# A nanobody against a YfcE family phosphodiesterase

How can one binder suit both oily and polar chemistry? This site on a YfcE family phosphodiesterase from Bacteroidota sets leucine-rich helices beside strands and loops bearing charged and polar groups. Burying hydrocarbon is generally favorable, but a polar group that gives up water needs a new partner.

The target sequence: MATSLTIFFYCCSRIVRRILALSDTHGYWDKALIPYIEAADEIWHAGDIGDLGPFLSWCNNKTLRMVWGNIDTINLRTLFSETLYFKCESLHVCMVHIAGKAHKHPQSVKAFLNQNPTDILVCGHSHMCQIAQNLPYSRWFINPGACGKEGFHRIRTAVQFAIKDAQLLNVEVIEFGKRALSL

The starting nanobody: QVQLVESGGGLVQAGGSLRLSCAASGRTDGIRLVGWFRQAPGKERESVAAIELKGGSTHYADSVKGRFTISRDNSKNTVYLQMNSLKPEDTAVYYCAALVLVNTPDQEFDVYWGQGTQVTVSS

A model of the two together, with the target as the first chain:
């Protein structure tokens, strides 16, 4: 017979949280993001936000998590934190704009991660998309790259994934096209 | 949860003035930023002005700077948009939106929208 324990396991095994991670928009928000924003439950922005207006105009019933980056003004730094440490579906997430590369972090970041067990480390700043796992300071590292037009990156990117049963699933780099070249 | 209600829209001649109101109700203690947005027919929704409620900082789109003023009345949980020297190109549905801190330990934000109020500026 079906028991409350069987129903409980069925419900728990179907919990999925869909995440869109992006960074370094620098005030440019590509409309190609809209279907990914609509599909996500949470939007994580790893800093260098710039103008929030276009982004906010697309958000309905979304959880937003944002940190400020090195180009963000005092207004945004008052609204958001430099570092976020939070839980998402039983996983601990640390988000900070400047965290270096998957195997090489600034000392302040290493100190934080040593004191705060972290499953997912999310950052931006370098404008270079990097996804790695099984790392000394976290289980996963995600730099979604730059979504905006400012910087030296060749391709504008974001990263989407799902969290289910304490695992990252369907990790996908989204490519929006080349950064505009100036002459 | 937060509810936002816009009022004060209407028909006005070019050069005239209107004052829009955005009244907030519900759990308003988490509101951190209130912005005015507008959408003209066939155009994308665009930001117009914003006010940060903690520090009082304001921001304006270039197209409205010097003509529009955003302000607040904390005793009534209301944000205003004073629109002066109105032009036909200001014709749009005006929306207010709030960025709300809904989970302080995790610093989780949500965005809440009003239903909009029509502003029509005749030439």
């Amino acid at each position: 017979m079906a028991t409350s324990l069987t129903i409980f396991f069925y419900c728990c095994s179907r919990i999925v949280r869909r995440i869109l991670a992006l960074s370094d928009t620098h005030g440019y928000w590509d409309k190609a993001l809209i279907p990914y924003i609509e599909a996500a439950d949470e939007i994580w922005h790893a800093g260098d936000i710039g103008d929030l207006g276009p982004f906010l105009s697309w958000c309905n019933n979304k959880t937003l998590r944002m940190v400020w980056g090195n180009i963000d003004t005092i207004n945004l730094r008052t609204l958001f934190s430099e570092t976020l440490y939070f839980k998402c579906e039983s996983l601990h997430v640390c988000m900070v704009h400047i965290a270096g590369k998957a195997h090489k972090h600034p000392q302040s970041v290493k100190a934080f991660l040593n004191q705060n067990p972290t499953d997912i480390l999310v950052c931006g700043h370098s404008h270079m998309c990097q996804i790695a796992q099984n790392l000394p300071y976290s289980r996963w590292f995600i730099n979604p790259g730059a979504c905006g037009k400012e910087g030296f990156h060749r391709i504008r990117t974001a990263v989407q994934f799902a969290i289910k049963d304490a695992q990252l699933l369907n990790v996908e780099v989204i490519e929006f096209g080349k950064r505009a070249l100036s002459l | 949860q937060v509810q936002l209600v816009e009022s004060g829209g209407g028909l006005v001649q070019a050069g005239g003035s209107l004052r829009l109101s955005c009244a907030a109700s519900g759990r308003t203690d988490g509101i951190r930023l209130v912005g005015w947005f507008r959408q003209a027919p066939g155009k994308e929704r665009e930001s117009v002005a914003a006010i940060e409620l903690k520090g009082g900082s304001t921001h304006y789109a270039d197209s409205v700077k010097g003509r529009f003023t955003i302000s607040r009345d904390n005793s009534k949980n209301t944000v205003y948009l004073q629109m002066n020297s109105l032009k036909p190109e200001d014709t749009a549905v005006y929306y207010c939106a709030a960025l709300v801190l809904v989970n302080t330990p995790d610093q989780e934000f949500d965005v809440y929208w009003g239903q909009g109020t029509q502003v029509t500026v005749s030439s």

All structures and binding effects here are computed, not measured. Residues are numbered sequentially along each chain, without an antibody numbering scheme. Every mutation is in the binder, and each mutant is built from and compared with the running best, initially the starting nanobody.

## The surface around target Leu79 and Phe80

Does phenylalanine 109 to leucine raise predicted binding? It doesn't; it lowers it. In CDR3, Phe109 rests against target Phe80 and forms a backbone-to-backbone hydrogen bond with target Leu64. The leucine mutant has no reliable pose, so its contacts are unknown. Leucine is also hydrophobic, which suggests that the ring's size or flatness matters.

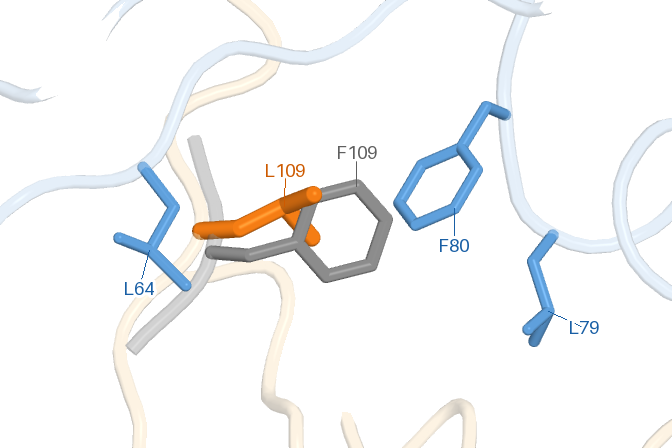
Phenylalanine 109 to leucine beside target Leu64, Leu79 and Phe80, with the old side chain gray, the new one orange and target residues blue. In every panel, a dashed line is a polar contact in that particular model; the text follows the consensus of the predictions, so the two can differ.

Is predicted binding better after leucine 33 to phenylalanine and phenylalanine 109 to aspartate, or not? It is far worse. Leu33, in CDR1, originally touches target Leu79, but this mutant cannot be placed with confidence. A carboxylate beside target Phe80 would plausibly be costly to bury, although the two mutations cannot be judged separately.

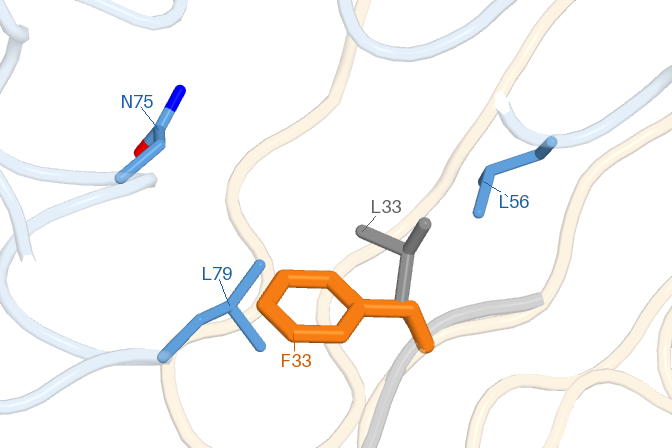
Leucine 33 to phenylalanine, laid onto the earlier design's pose, near target Leu56, Asn75 and Leu79.

Does leucine 33 to tyrosine weaken the modelled hold on the target? No, the hold becomes firmer. Where leucine reaches only target Leu79, tyrosine also meets Leu52 and Leu56, probably covering the oily helical surface more fully. Binder Phe109 gains contact with target Leu79, and binder Val111 with target Leu64, while binder Ser57 loses its hydrogen bond to target Asn75. This mutant becomes the running best.

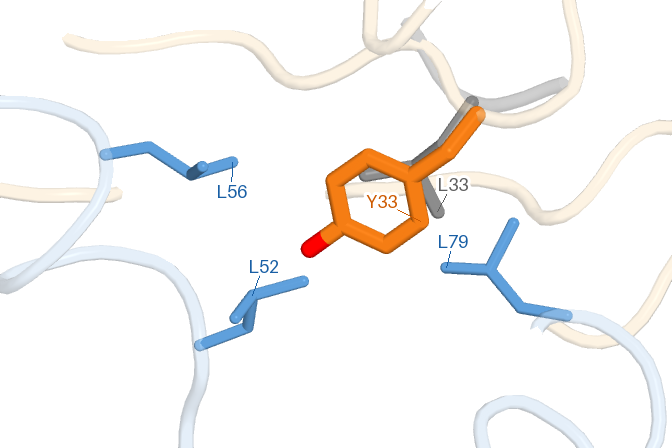
Leucine 33 to tyrosine among target Leu52, Leu56 and Leu79.

## The target's strands and neighboring helices

Does aspartate 106 to threonine increase computed binding? It doesn't; binding falls. Both residues lie against target Phe86 from CDR3, but the backbone hydrogen bond that Asp106 makes to target Arg65 disappears. Threonine has the same backbone groups, so the loss may reflect a shift of the loop in this particular design.

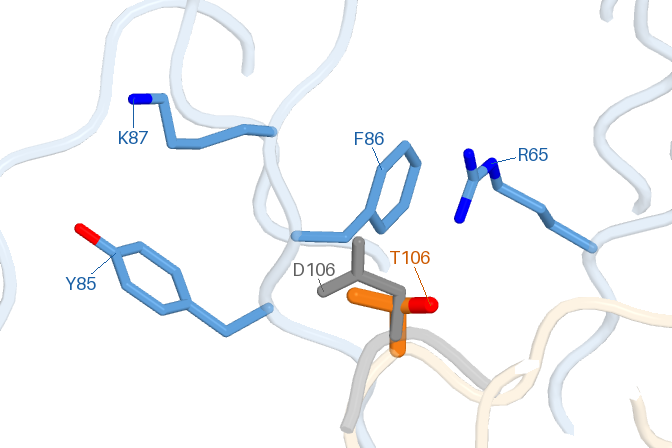
Aspartate 106 to threonine near target Arg65, Tyr85, Phe86 and Lys87.

Is binding expected to be better after serine 57 to glycine and phenylalanine 109 to proline? No, it is much worse, and no dependable pose emerges. Glycine removes the CDR2 side chain that touches target Asn75. Proline removes the aromatic ring and lacks a backbone NH, which could disrupt pairing with target Leu64. Either mutation may contribute.

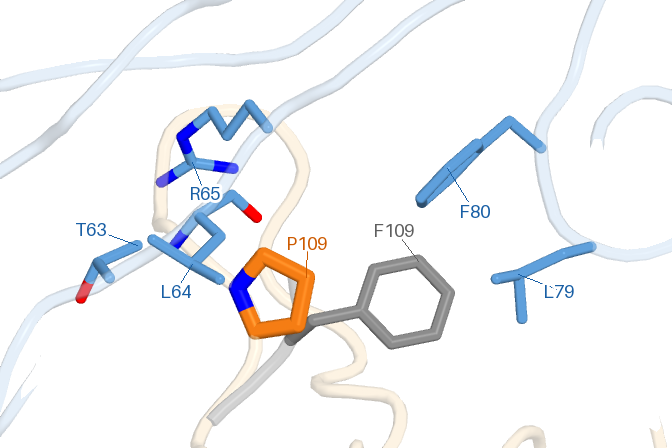
Phenylalanine 109 to proline, laid onto the earlier design's pose, with target Thr63, Leu64, Arg65, Leu79 and Phe80.

Do tyrosine 33 to leucine and aspartate 106 to threonine together reduce the predicted hold? Yes, greatly. Leu33 loses target Leu52 and only grazes Leu56 and Leu79, while Thr106 just brushes target Arg65 and Phe86. Binder Glu52, Phe109 and Trp113 also lose contact with target Thr78, Leu79 and Leu56, respectively. The drop exceeds that from threonine alone, suggesting that loosening both regions unsettles the wider interface.

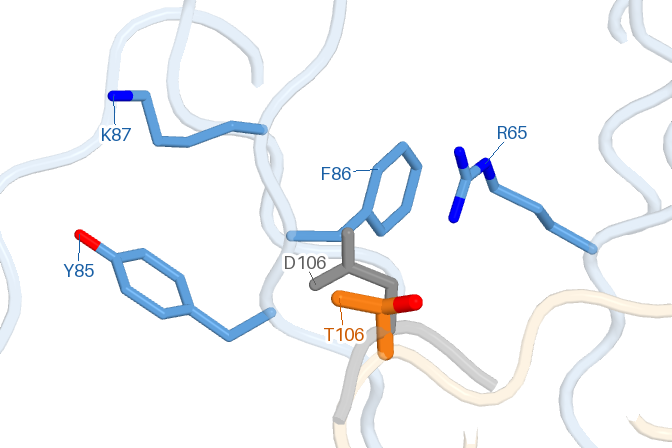
Aspartate 106 to threonine with target Arg65, Tyr85, Phe86 and Lys87.

Does pairing tyrosine 33 to asparagine with leucine 99 to phenylalanine raise predicted binding? It doesn't; it lowers it sharply, leaving the pose uncertain. Asparagine is small and polar, an unlikely match for the leucines that Tyr33 covers. In CDR3, Leu99 already meets target Phe80, and a ring might crowd that spot. Neither explanation is tested alone.

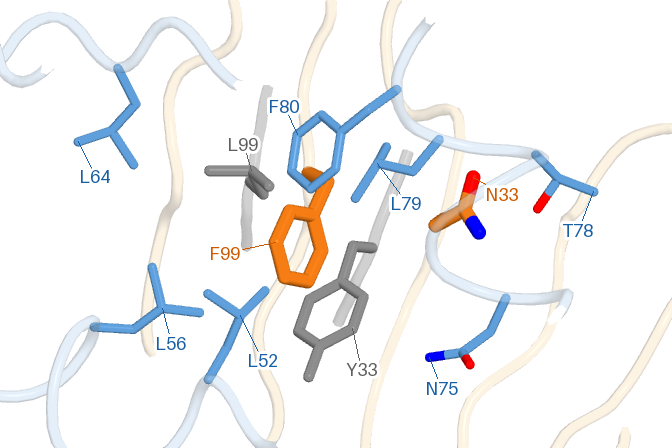
Leucine 99 to phenylalanine and tyrosine 33 to asparagine amid target Leu52, Leu56, Leu64, Asn75, Thr78, Leu79 and Phe80.

Is modelled binding better after tyrosine 33 to isoleucine and glutamate 108 to asparagine, or not? It is far worse, with no trustworthy placement. Isoleucine has less reach than tyrosine and branches close to the backbone. Glu108, in CDR3, touches target Thr63 and forms a salt bridge with Arg65, which neutral asparagine cannot do. The result does not show that this bridge is necessary, since both positions change.

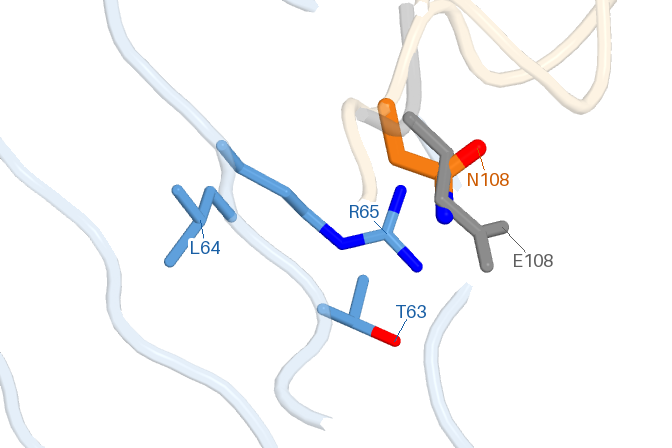
Glutamate 108 to asparagine beside target Thr63, Leu64 and Arg65.

## The aromatic contacts

Does phenylalanine 109 to tyrosine loosen the computed hold? No, the hold is about the same. Tyrosine keeps the backbone bond to target Leu64 and the contact with Phe80, and trades packing against target Leu79 for a hydrogen bond to its backbone. An aromatic ring seems to be the useful feature, with no net gain from the hydroxyl. The running best keeps Phe109.

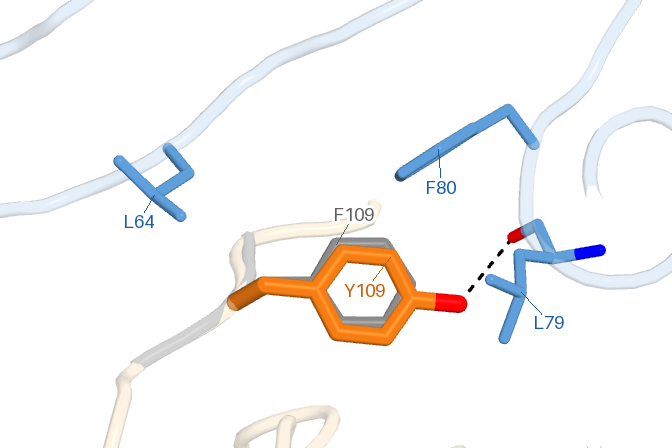
Phenylalanine 109 to tyrosine with target Leu64, Leu79 and Phe80.

Does tyrosine 33 to phenylalanine raise predicted binding? It doesn't; it lowers it by a large margin. The ring still meets target Leu52 and Leu56 but leaves Leu79. Binder Glu52 loses target Thr78, while binder Ser57 regains its hydrogen bond to target Asn75. Tyrosine's hydroxyl may help position the ring, but it has no identified hydrogen bond to the target, and the contacts do not fully explain so large a drop.

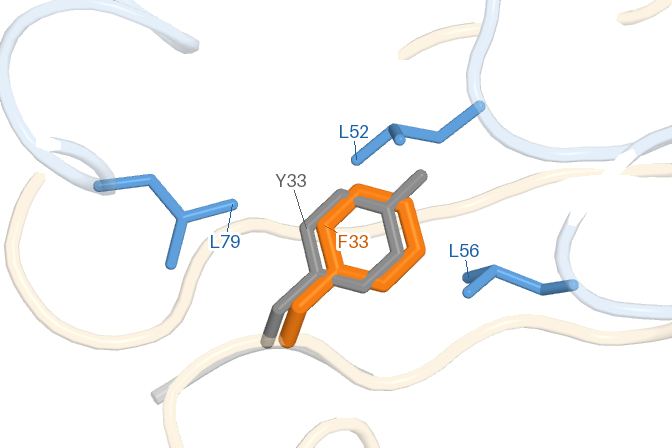
Tyrosine 33 to phenylalanine against target Leu52, Leu56 and Leu79.

## The polar rim and the surface it borders

Is predicted binding better after glutamate 52 to isoleucine and proline 105 to arginine, or not? Better, yes. In CDR2, Glu52 lies against target Thr78 and Leu79, whereas Ile52 meets Asn75 and Leu76. In CDR3, Pro105 only skims target Tyr85, and Arg105 makes no lasting contact. Replacing a charge with hydrocarbon beside the helix is a plausible benefit, but an indirect effect of arginine cannot be excluded. Both mutations enter the running best.

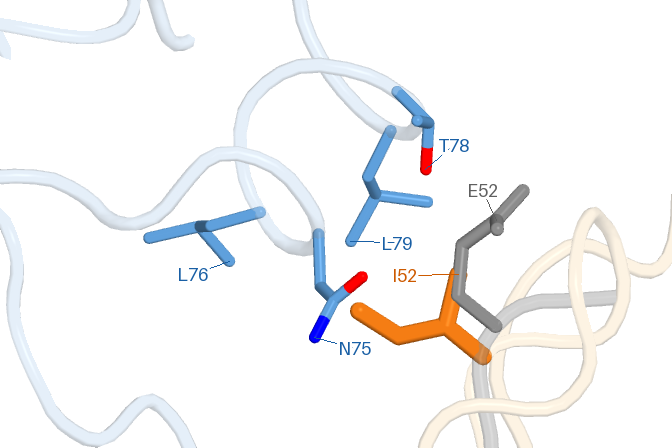
Glutamate 52 to isoleucine near target Asn75, Leu76, Thr78 and Leu79.

Do glutamate 108 to alanine and aspartate 110 to arginine reduce the expected hold? No, it becomes firmer. Ala108 gives up the salt bridge to target Arg65 and makes only faint contact. Its CDR3 neighbor Asp110 hardly reaches target Lys62 and Thr63, but the longer Arg110 hydrogen-bonds to Asn61 and Thr63. These bonds may outweigh the lost bridge, although neither mutation is isolated. Both are carried forward.

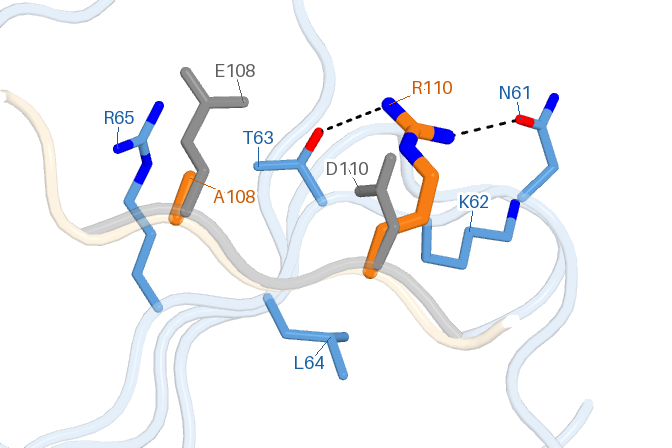
Glutamate 108 to alanine and aspartate 110 to arginine along target Asn61, Lys62, Thr63, Leu64 and Arg65.

Does tyrosine 33 to leucine raise predicted binding in this background? It doesn't; binding is roughly flat. Leucine keeps target Leu79 but loses Leu52 and Leu56. Binder Lys54 and Arg110 gain packing against target Thr78 and Asn61, while binder Ser47 and Ser57 lose target Gly53 and Asn75. The intervening mutations apparently make the design less dependent on tyrosine, which nevertheless stays in the running best.

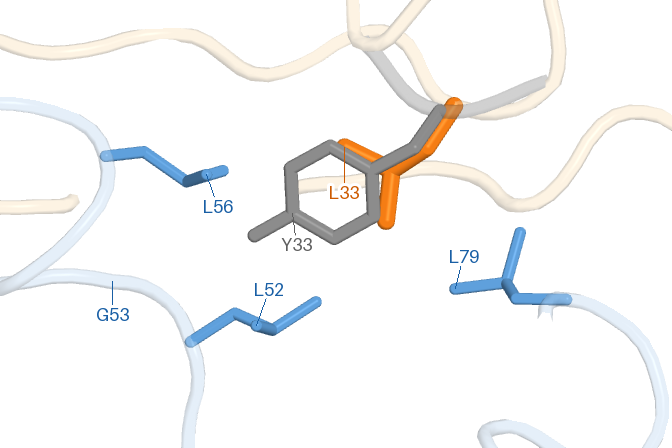
Tyrosine 33 to leucine near target Leu52, Gly53, Leu56 and Leu79.

Is computed binding better after aspartate 106 to threonine and arginine 110 to lysine? Not better; it is essentially unchanged. This time Thr106 keeps both the backbone bond to target Arg65 and the contact with Phe86, and adds another hydrogen bond to Arg65. Lys110 loses arginine's bonds to target Asn61 and Thr63. Gain and loss may cancel, and neither mutation is kept.

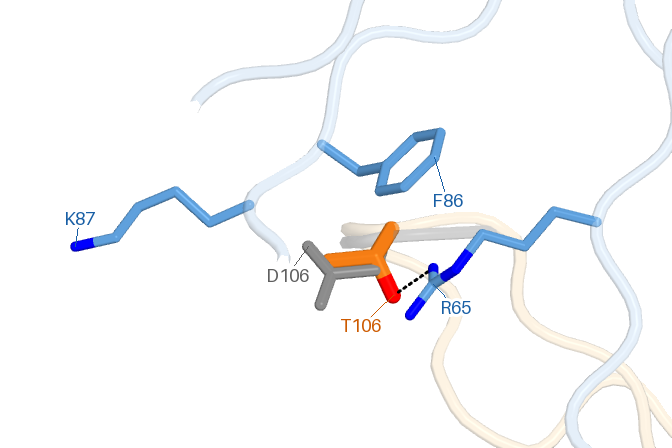
Aspartate 106 to threonine beside target Arg65, Phe86 and Lys87.

Do arginine 32 to tyrosine and leucine 99 to glutamate weaken the predicted hold? Yes, considerably. In CDR1, Tyr32 touches target Leu79 just as arginine does. Glu99 stays against target Phe80 but loses leucine's contact with Leu79. A charge on this oily surface is the likelier cause, though the pairing leaves that unproven.

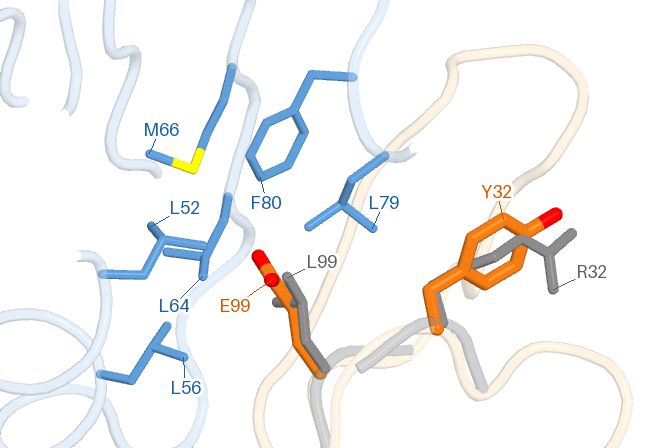
Leucine 99 to glutamate and arginine 32 to tyrosine with target Leu52, Leu56, Leu64, Met66, Leu79 and Phe80.

## The whole interface

The best design overall carries Tyr33, Ile52, Arg105, Ala108 and Arg110. It is predicted to bind far better than the starting nanobody, with a confidently modelled interface.

Its sequence: QVQLVESGGGLVQAGGSLRLSCAASGRTDGIRYVGWFRQAPGKERESVAAIILKGGSTHYADSVKGRFTISRDNSKNTVYLQMNSLKPEDTAVYYCAALVLVNTRDQAFRVYWGQGTQVTVSS

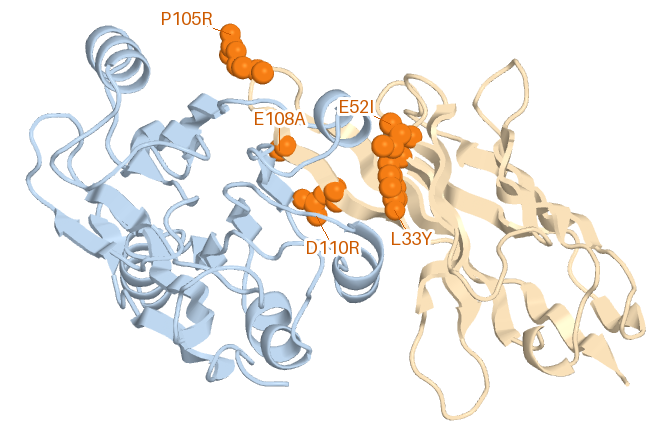
The final complex, with the target pale blue, the binder pale orange and side chains that differ from the start as orange spheres.

The predictions favor hydrophobic cover for target Leu52, Leu56, Leu79 and Phe80. That means an aromatic ring at binder position 109, leucine at 99 and tyrosine at 33, where leucine does as well only once other positions have changed.

Around this core, they favor CDR3 backbone bonds from 109 to target Leu64 and from 106 to target Arg65. Isoleucine at 52 and hydrogen-bonding arginine at 110 each belong to a favorable pair of mutations, and the salt bridge from 108 is dispensable alongside Arg110. Further modelled support comes from binder Gln107 bonding to target Ser81, framework Glu44 pairing with target Lys31, and framework Phe37 and Trp113 lying against the helix bearing target Ser57.

The predictions argue against phenylalanine at 33 and leucine at 109. On the weaker evidence of paired mutations, they also discourage acids at 99 or 109, a ring at 99, proline at 109, and asparagine or isoleucine at 33. Because the same mutation can fare differently as the binder changes, each preference needs rechecking in a new background.